# Side-chain swaps in a minibinder against a Bartonella short-chain dehydrogenase/reductase

The target was a short-chain dehydrogenase/reductase (SDR) from *Bartonella*.

Target sequence: MFYITAATLPYLKKEIRADIINISSIWGVEYNPSLISYSSSKFAVEGYTGGLRLWGMPQNIRVCSIQVDKVNTDFRRNFKGFPEIPPENLAKMLHPDNIASAVNFILSSSNTAQISSIRLDVPLWYQV

Starting binder sequence: EEIVIKTDKYTVIRYKTDDGSIVDILRGKNRVIIIIFDPDDDEEDRDDAYEIAEKIYDLIDNR

This is the structural model for those sequences.
């Protein structure tokens, strides 16, 4: 994660608008006692992203993180090595289109505004 | 490894980092967009990232 800036620096010039969008996790901003190590690493990613955001503002670089929960993908629908996910639970997950729409919203924002983060939760997962 | 994908509006260069992150660099005429995926597991979560990336590019290219 932290060495990604070096690979991207040649493409970042002040005369060209740049947007950096990190597809991150809600577990970088929420606590889960079953995910202590994982969540700690994701908090570090959010901290790095925030520092990068402040570094980028004077350089015509916008930086945003999108914190996502469970996503319904072909891989998760056919996943091996974990218990099968019931079809009713798959229907309660985010869809890849939800993330794409958030990215498009960030990219469509005027240059006068910095969208710093978008959090996508799964409300149906928590409904009885 | 470096993969080049072309859309109508962007040339996309994809990098995989040593820690398993996926970095897509979209170059347009007056704009650079960098999308970073930080999958939980190196191998299995990459397919999730690729599916999400395809939806992003379909949407961006149509707008």
């Amino acid at each position: 994660m932290f060495y990604i800036t070096a690979a991207t620096l040649p493409y970042l010039k002040k005369e060209i608008r740049a947007d950096i969008i990190n597809i991150s996790s809600i577990w970088g901003v929420e606590y889960n006692p079953s995910l202590i190590s994982y969540s700690s690493s994701k908090f570090a990613v959010e901290g790095y992203t925030g520092g990068l955001r402040l570094w980028g503002m004077p350089q015509n670089i916008r930086v945003c993180s999108i914190q996502v929960d469970k996503v319904n993908t072909d891989f998760r629908r056919n996943f091996k090595g974990f218990p099968e996910i019931p079809p009713e639970n798959l229907a309660k997950m985010l869809h890849p289109d939800n993330i794409a729409s958030a990215v498009n919203f960030i990219l469509s924002s005027s240059n006068t505004a910095q969208i710093s983060s978008i959090r996508l939760d799964v409300p149906l997962w928590y409904q009885v | 490894e470096e993969i080049v994908i072309k859309t109508d509006k962007y040339t996309v260069i994809r990098y995989k980092t040593d820690d398993g992150s996926i970095v897509d660099i979209l170059r347009g005429k007056n704009r650079v967009i960098i999308i970073i995926f930080d999958p939980d597991d190196d191998e299995e979560d990459r397919d999730d990232a690729y599916e999400i990336a395809e939806k992003i590019y379909d949407l961006i290219d149509n707008r």

All structures and binding changes described here were predicted by computation, not measured.

## Mutant 1: I34L

Ile34, in the binder's fourth strand, packed against target Thr8, Leu12 and Ile20. I34L was predicted to be neutral for binding relative to the starting sequence, which remained the working design. Leucine lost touch with target Leu12 but kept the backbone hydrogen bonds to target Asp19 and Ile21, probably preserving the essentials of the fit.

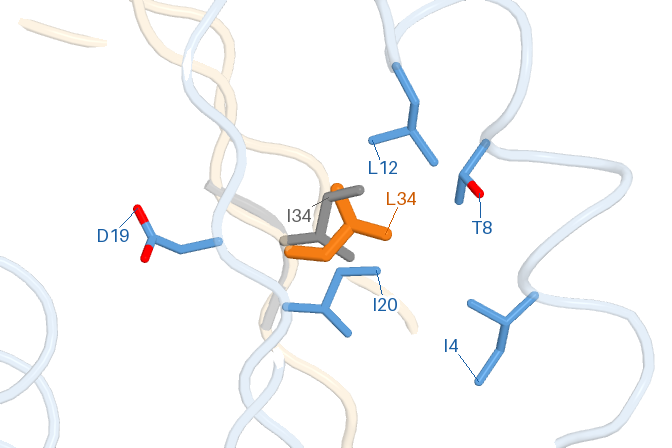
I34L near target Thr8, Leu12 and Ile20, with the old side chain gray, the new one orange and target residues blue. Throughout, dashed lines are the polar contacts of just the one model drawn; a bond that most other predictions lack is treated as absent in the text.

## Mutant 2: I33L

The neighboring binder residue, Ile33, rested on target Leu107. The I33L swap did not alter predicted affinity and was set aside. Leucine also reached target Asp19 and Ile21, but binder Arg27 and Arg31 lost packing, which may have offset the gain.

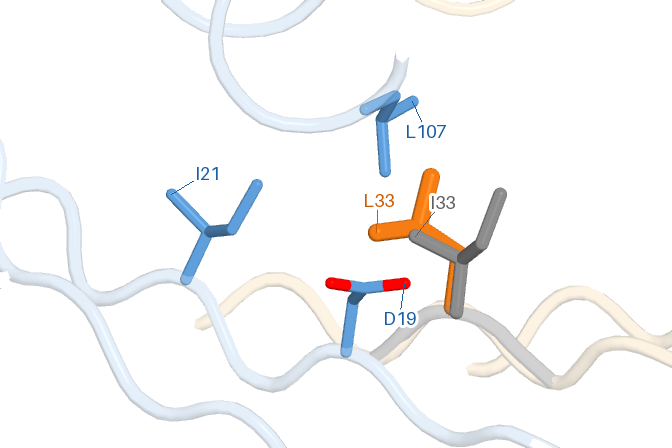
I33L beside target Asp19, Ile21 and Leu107.

## Mutant 3: E44K

Glu44, in a binder loop, lay against target Phe75 and Phe79. Computed binding was essentially unaltered by E44K, so glutamate stayed. Lysine touched the same two rings, suggesting that this contact depended on the side chain's hydrocarbon portion more than its charge.

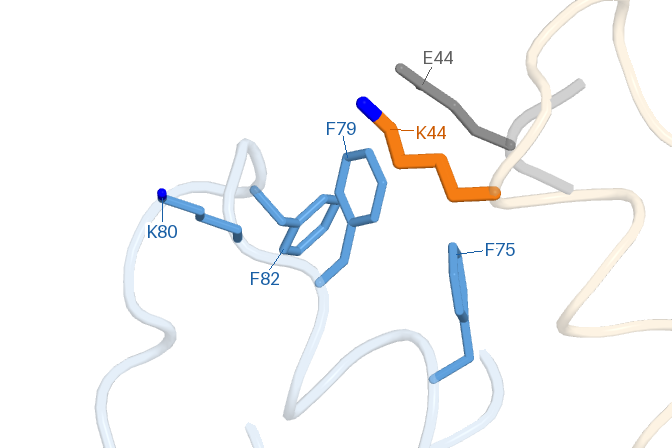
E44K near target Phe75 and Phe79.

## Mutant 4: E51P

Glu51, in the binder's helix, touched target Thr73, Asp74 and Pro96, hydrogen-bonded to the Asp74 backbone and formed a salt bridge with target Arg77. With E51P, the modelled interface was about as good as that of the working design, which was retained. Proline contacted only target Thr73. Glutamate's attractions may have been partly cancelled by repulsion from target Asp74, leaving little to lose.

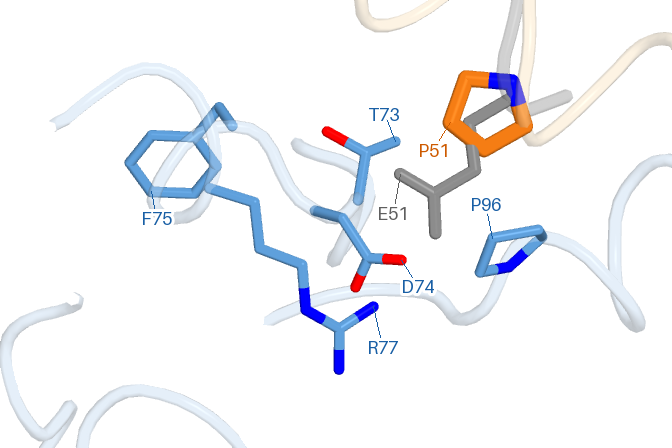
E51P among target Thr73, Asp74, Arg77 and Pro96.

## Mutant 5: E51D

E51D shortened the same binder side chain, which had reached target Arg77, while keeping its charge. The swap was predicted to be neutral for binding and was not kept. Aspartate touched only target Thr73, again suggesting that the salt bridge brought little net benefit.

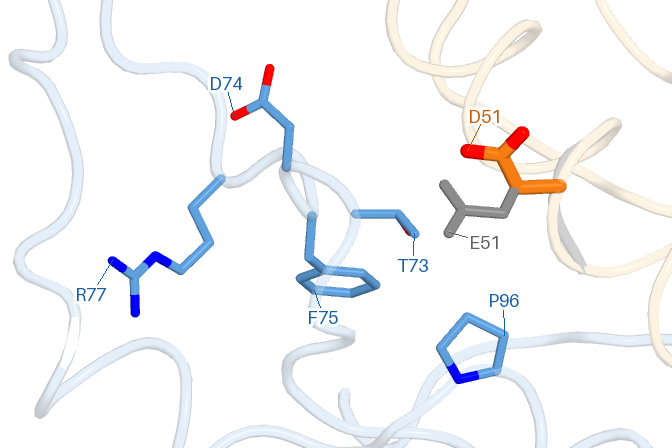
E51D with target Thr73, Asp74, Arg77 and Pro96.

## Mutant 6: I35M

Ile35, in the binder's fourth strand, leaned on target Ile23. I35M left expected affinity about the same, and isoleucine was retained. Methionine extended to target Ile21 and Val103 as well. It suited this nonpolar patch, although the cost of ordering a flexible side chain may have absorbed any gain.

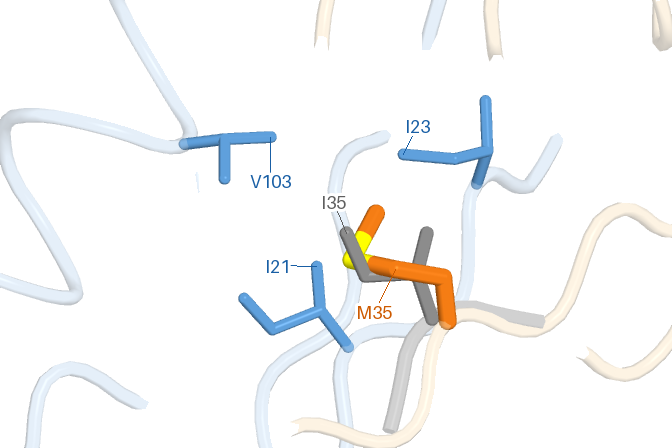
I35M against target Ile21, Ile23 and Val103.

## Mutant 7: E51R

E51R reversed the charge of binder Glu51, which sat near target Asp74 and paired with target Arg77. Computed binding was much the same, and the swap was dropped. Arginine lay against target Thr73 and Phe75 without forming a salt bridge. With proline, aspartate and arginine all tolerated, this position appeared undemanding.

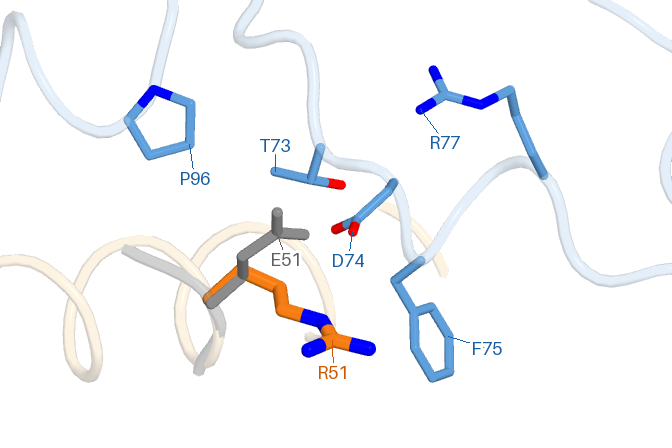
E51R near target Thr73, Asp74, Phe75 and Arg77.

## Mutant 8: I36W

Binder Ile36 touched target Met1 and Ile4, while its backbone paired with target Ile21 and Ile23. The predicted interface for I36W roughly equalled that of the working design, so isoleucine stayed. Tryptophan kept these contacts and added target Asn22, Val45 and Tyr48. There was apparently room for a large ring, but the contacts did not explain why filling it brought no advantage.

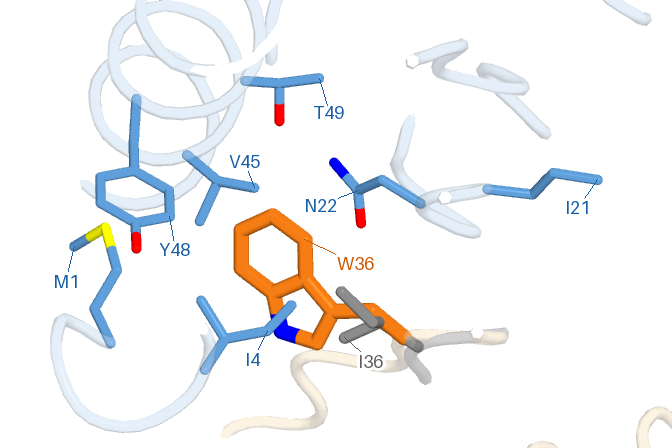
I36W among target Met1, Ile4, Asn22, Val45 and Tyr48.

## Mutant 9: D38E

Asp38, in the loop after the binder's fourth strand, held target Lys42 through a salt bridge and a backbone hydrogen bond. D38E was predicted to benefit binding and entered the working design.

Glutamate gave up those bonds, hydrogen-bonded to target Asn22 and packed against target Asn22, Ser24 and Val45. Its backbone also paired with that of target Ile23. The extra methylene probably let the side chain settle into a new site while the backbone extended the strand pairing.

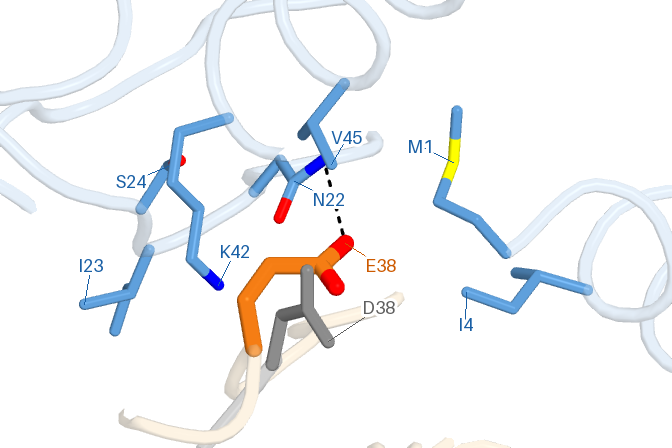
D38E with target Asn22, Ile23, Ser24, Lys42 and Val45.

## Mutant 10: D58E

Asp58, in the binder's helix, had no lasting contact with the target. The D58E swap did not change predicted affinity and was left out. Glutamate made no stable contact either, consistent with a conservative change outside the interface.

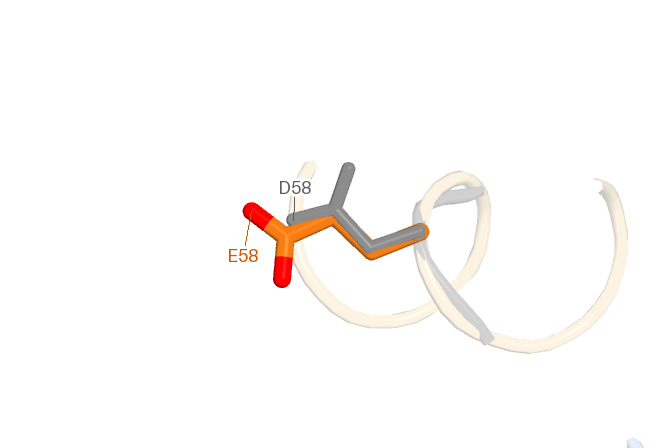
D58E, with no target residue close enough to show.

## Mutant 11: D19I

Asp19 of the binder, a loop residue, hydrogen-bonded to the backbone of target Met1. Computed binding was weaker with D19I, so aspartate was kept. Isoleucine only grazed Met1, and binder Glu38 lost its hydrogen bonds to target Asn22 and Ile23. A hydrocarbon side chain cannot accept a hydrogen bond, so the swap probably removed a useful anchor.

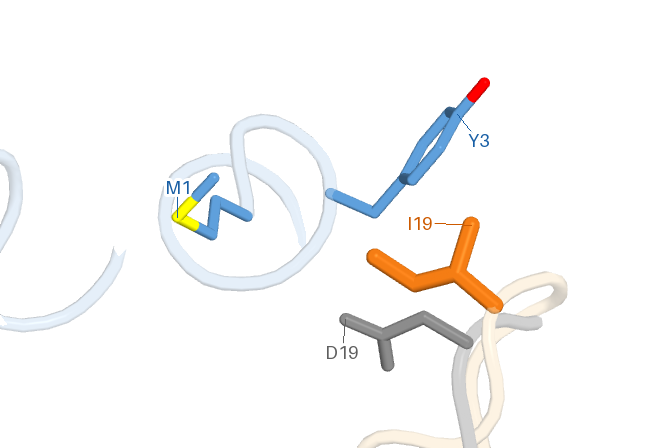
Binder D19I near target Met1 and Tyr3.

## Mutant 12: I33V

I33V trimmed one carbon from binder Ile33, the strand residue resting on target Leu107. The modelled interface was worse than that of the working design, and the swap was discarded. Valine still touched Leu107, but binder Glu38 lost its bonds to target Asn22 and Ile23. Since leucine had been tolerated earlier, this position may need more bulk than valine offers to seat the strand.

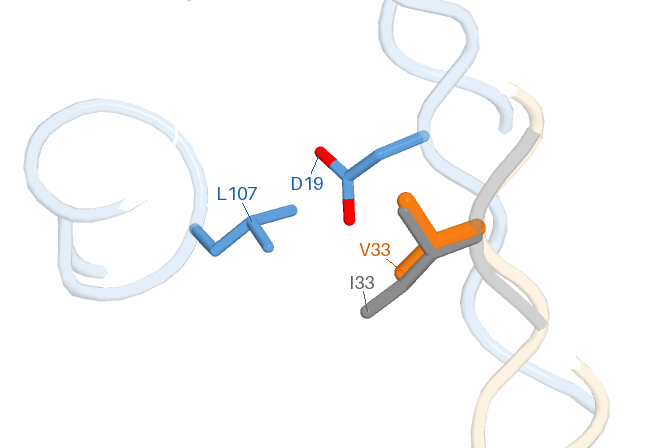
I33V beside target Asp19 and Leu107.

## Mutant 13: I35Q

I35Q placed an amide where binder Ile35 met target Ile23. It was predicted to be strongly detrimental to binding and was not adopted. Glutamine still touched Ile23, but other binder residues lost contacts with target Met1, Tyr11 and Asn22. Given the tolerance for methionine, the likely cause was a polar group buried in a nonpolar patch.

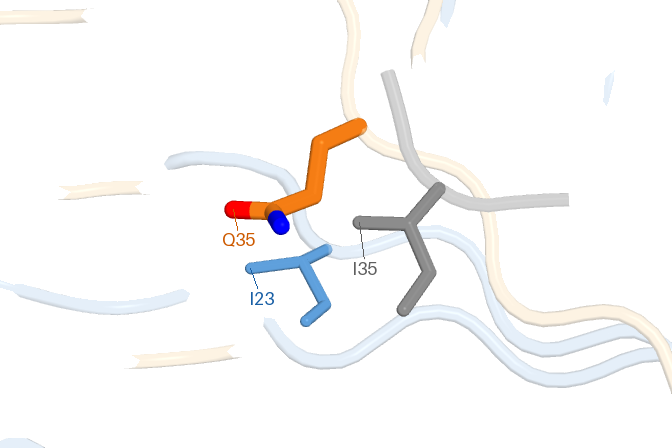
I35Q beside target Ile23, with the previous binder superposed on the mutant's pose.

## Mutant 14: I5K

Ile5, in the binder's first strand, made no persistent target contact. The I5K swap increased predicted affinity and was carried forward with D38E. Lysine did not engage the target either, and binder Leu59 lost its packing against target Asn104. The contacts did not explain the improvement.

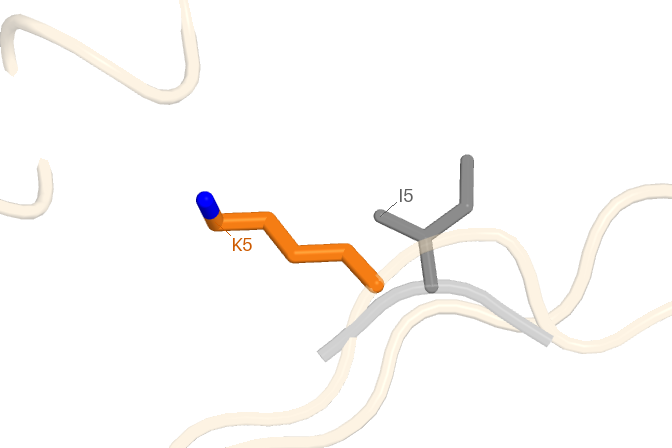
I5K, with no target residue within drawing range.

## Mutant 15: I60K

Ile60, late in the binder's helix, packed against target Leu107. The computation gave weaker binding for I60K, and isoleucine stayed. Lysine found no stable partner on the target, and binder Arg63 lost a hydrogen bond to target Asn104. Losing the hydrophobic contact probably contributed, and a new salt bridge from binder Asp41 to target Lys70 apparently did not compensate.

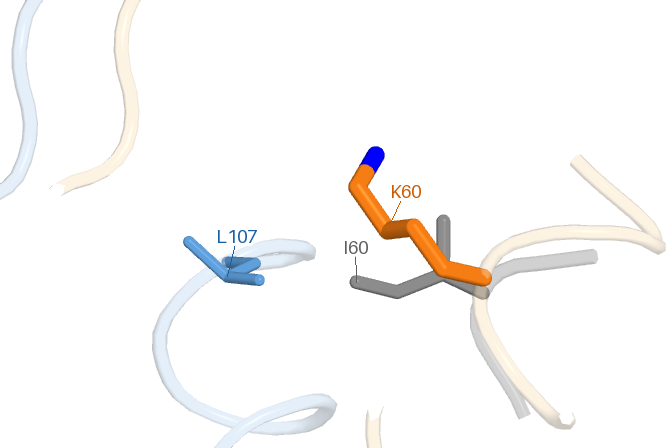
I60K near target Leu107.

## Mutant 16: D41T

Asp41, in a binder loop, lay against target Tyr38. The predicted interface for D41T was far worse than that of the working design, so aspartate was retained. Threonine had no lasting target contact. Hydrogen bonds from binder Asp19 to target Met1 and from the binder's Pro39 backbone to target Lys42 also disappeared. Aspartate may have supported a loop shape that the beta-branched threonine disfavored.

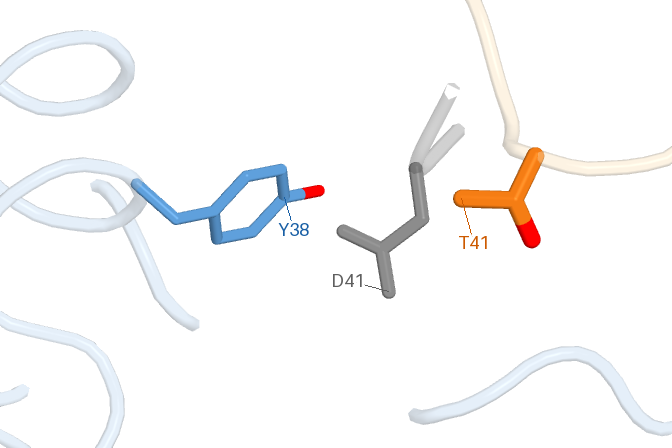
D41T near target Tyr38.

## Mutant 17: E1S

Glu1, at the binder's amino terminus, had no regular partner on the target. E1S was predicted to be beneficial for binding and joined the working design. Serine also lacked a stable contact, while binder Tyr15 exchanged a hydrogen bond to target Tyr11 for packing against target Ala7. That shift offered no clear explanation for the gain.

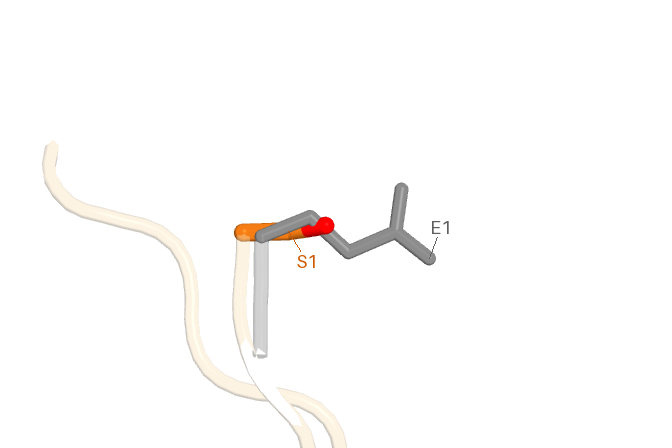
E1S, with no target residue near enough to draw.

## The final design: E1S, I5K and D38E

The best design carried E1S, I5K and D38E. Its interface was modelled with confidence, and its predicted binding was far better than that of the starting sequence.

Final binder sequence: SEIVKKTDKYTVIRYKTDDGSIVDILRGKNRVIIIIFEPDDDEEDRDDAYEIAEKIYDLIDNR

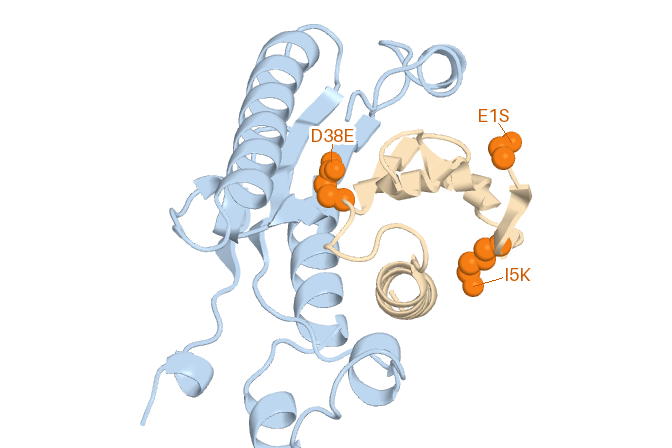
The final complex, with the target pale blue, the binder pale orange and the side chains that differ from the start as orange spheres.

## What this target wants from a binder

The predictions favored a binder strand, residues 32 to 36, paired backbone to backbone with target Arg17 through Ile23. Glutamate at binder position 38 extended that pairing and reached target Asn22, outperforming aspartate.

Nonpolar side chains were favored along the strand and at the helix end: isoleucine or leucine at binder positions 33 and 34, isoleucine or methionine at 35 against target Ile23, and isoleucine at 60 against target Leu107. In the binder's loops, aspartate was preferred at 19 and 41. Binder positions 44, 51 and 58 tolerated the swaps tried, extra bulk at 36 brought no gain, and Ser1 and Lys5 helped without direct contacts.

The predictions argued most strongly against glutamine at binder position 35 and threonine at 41. They also disfavored shrinking 33 to valine, placing lysine at 60 and replacing the hydrogen-bonding aspartate at 19 with isoleucine.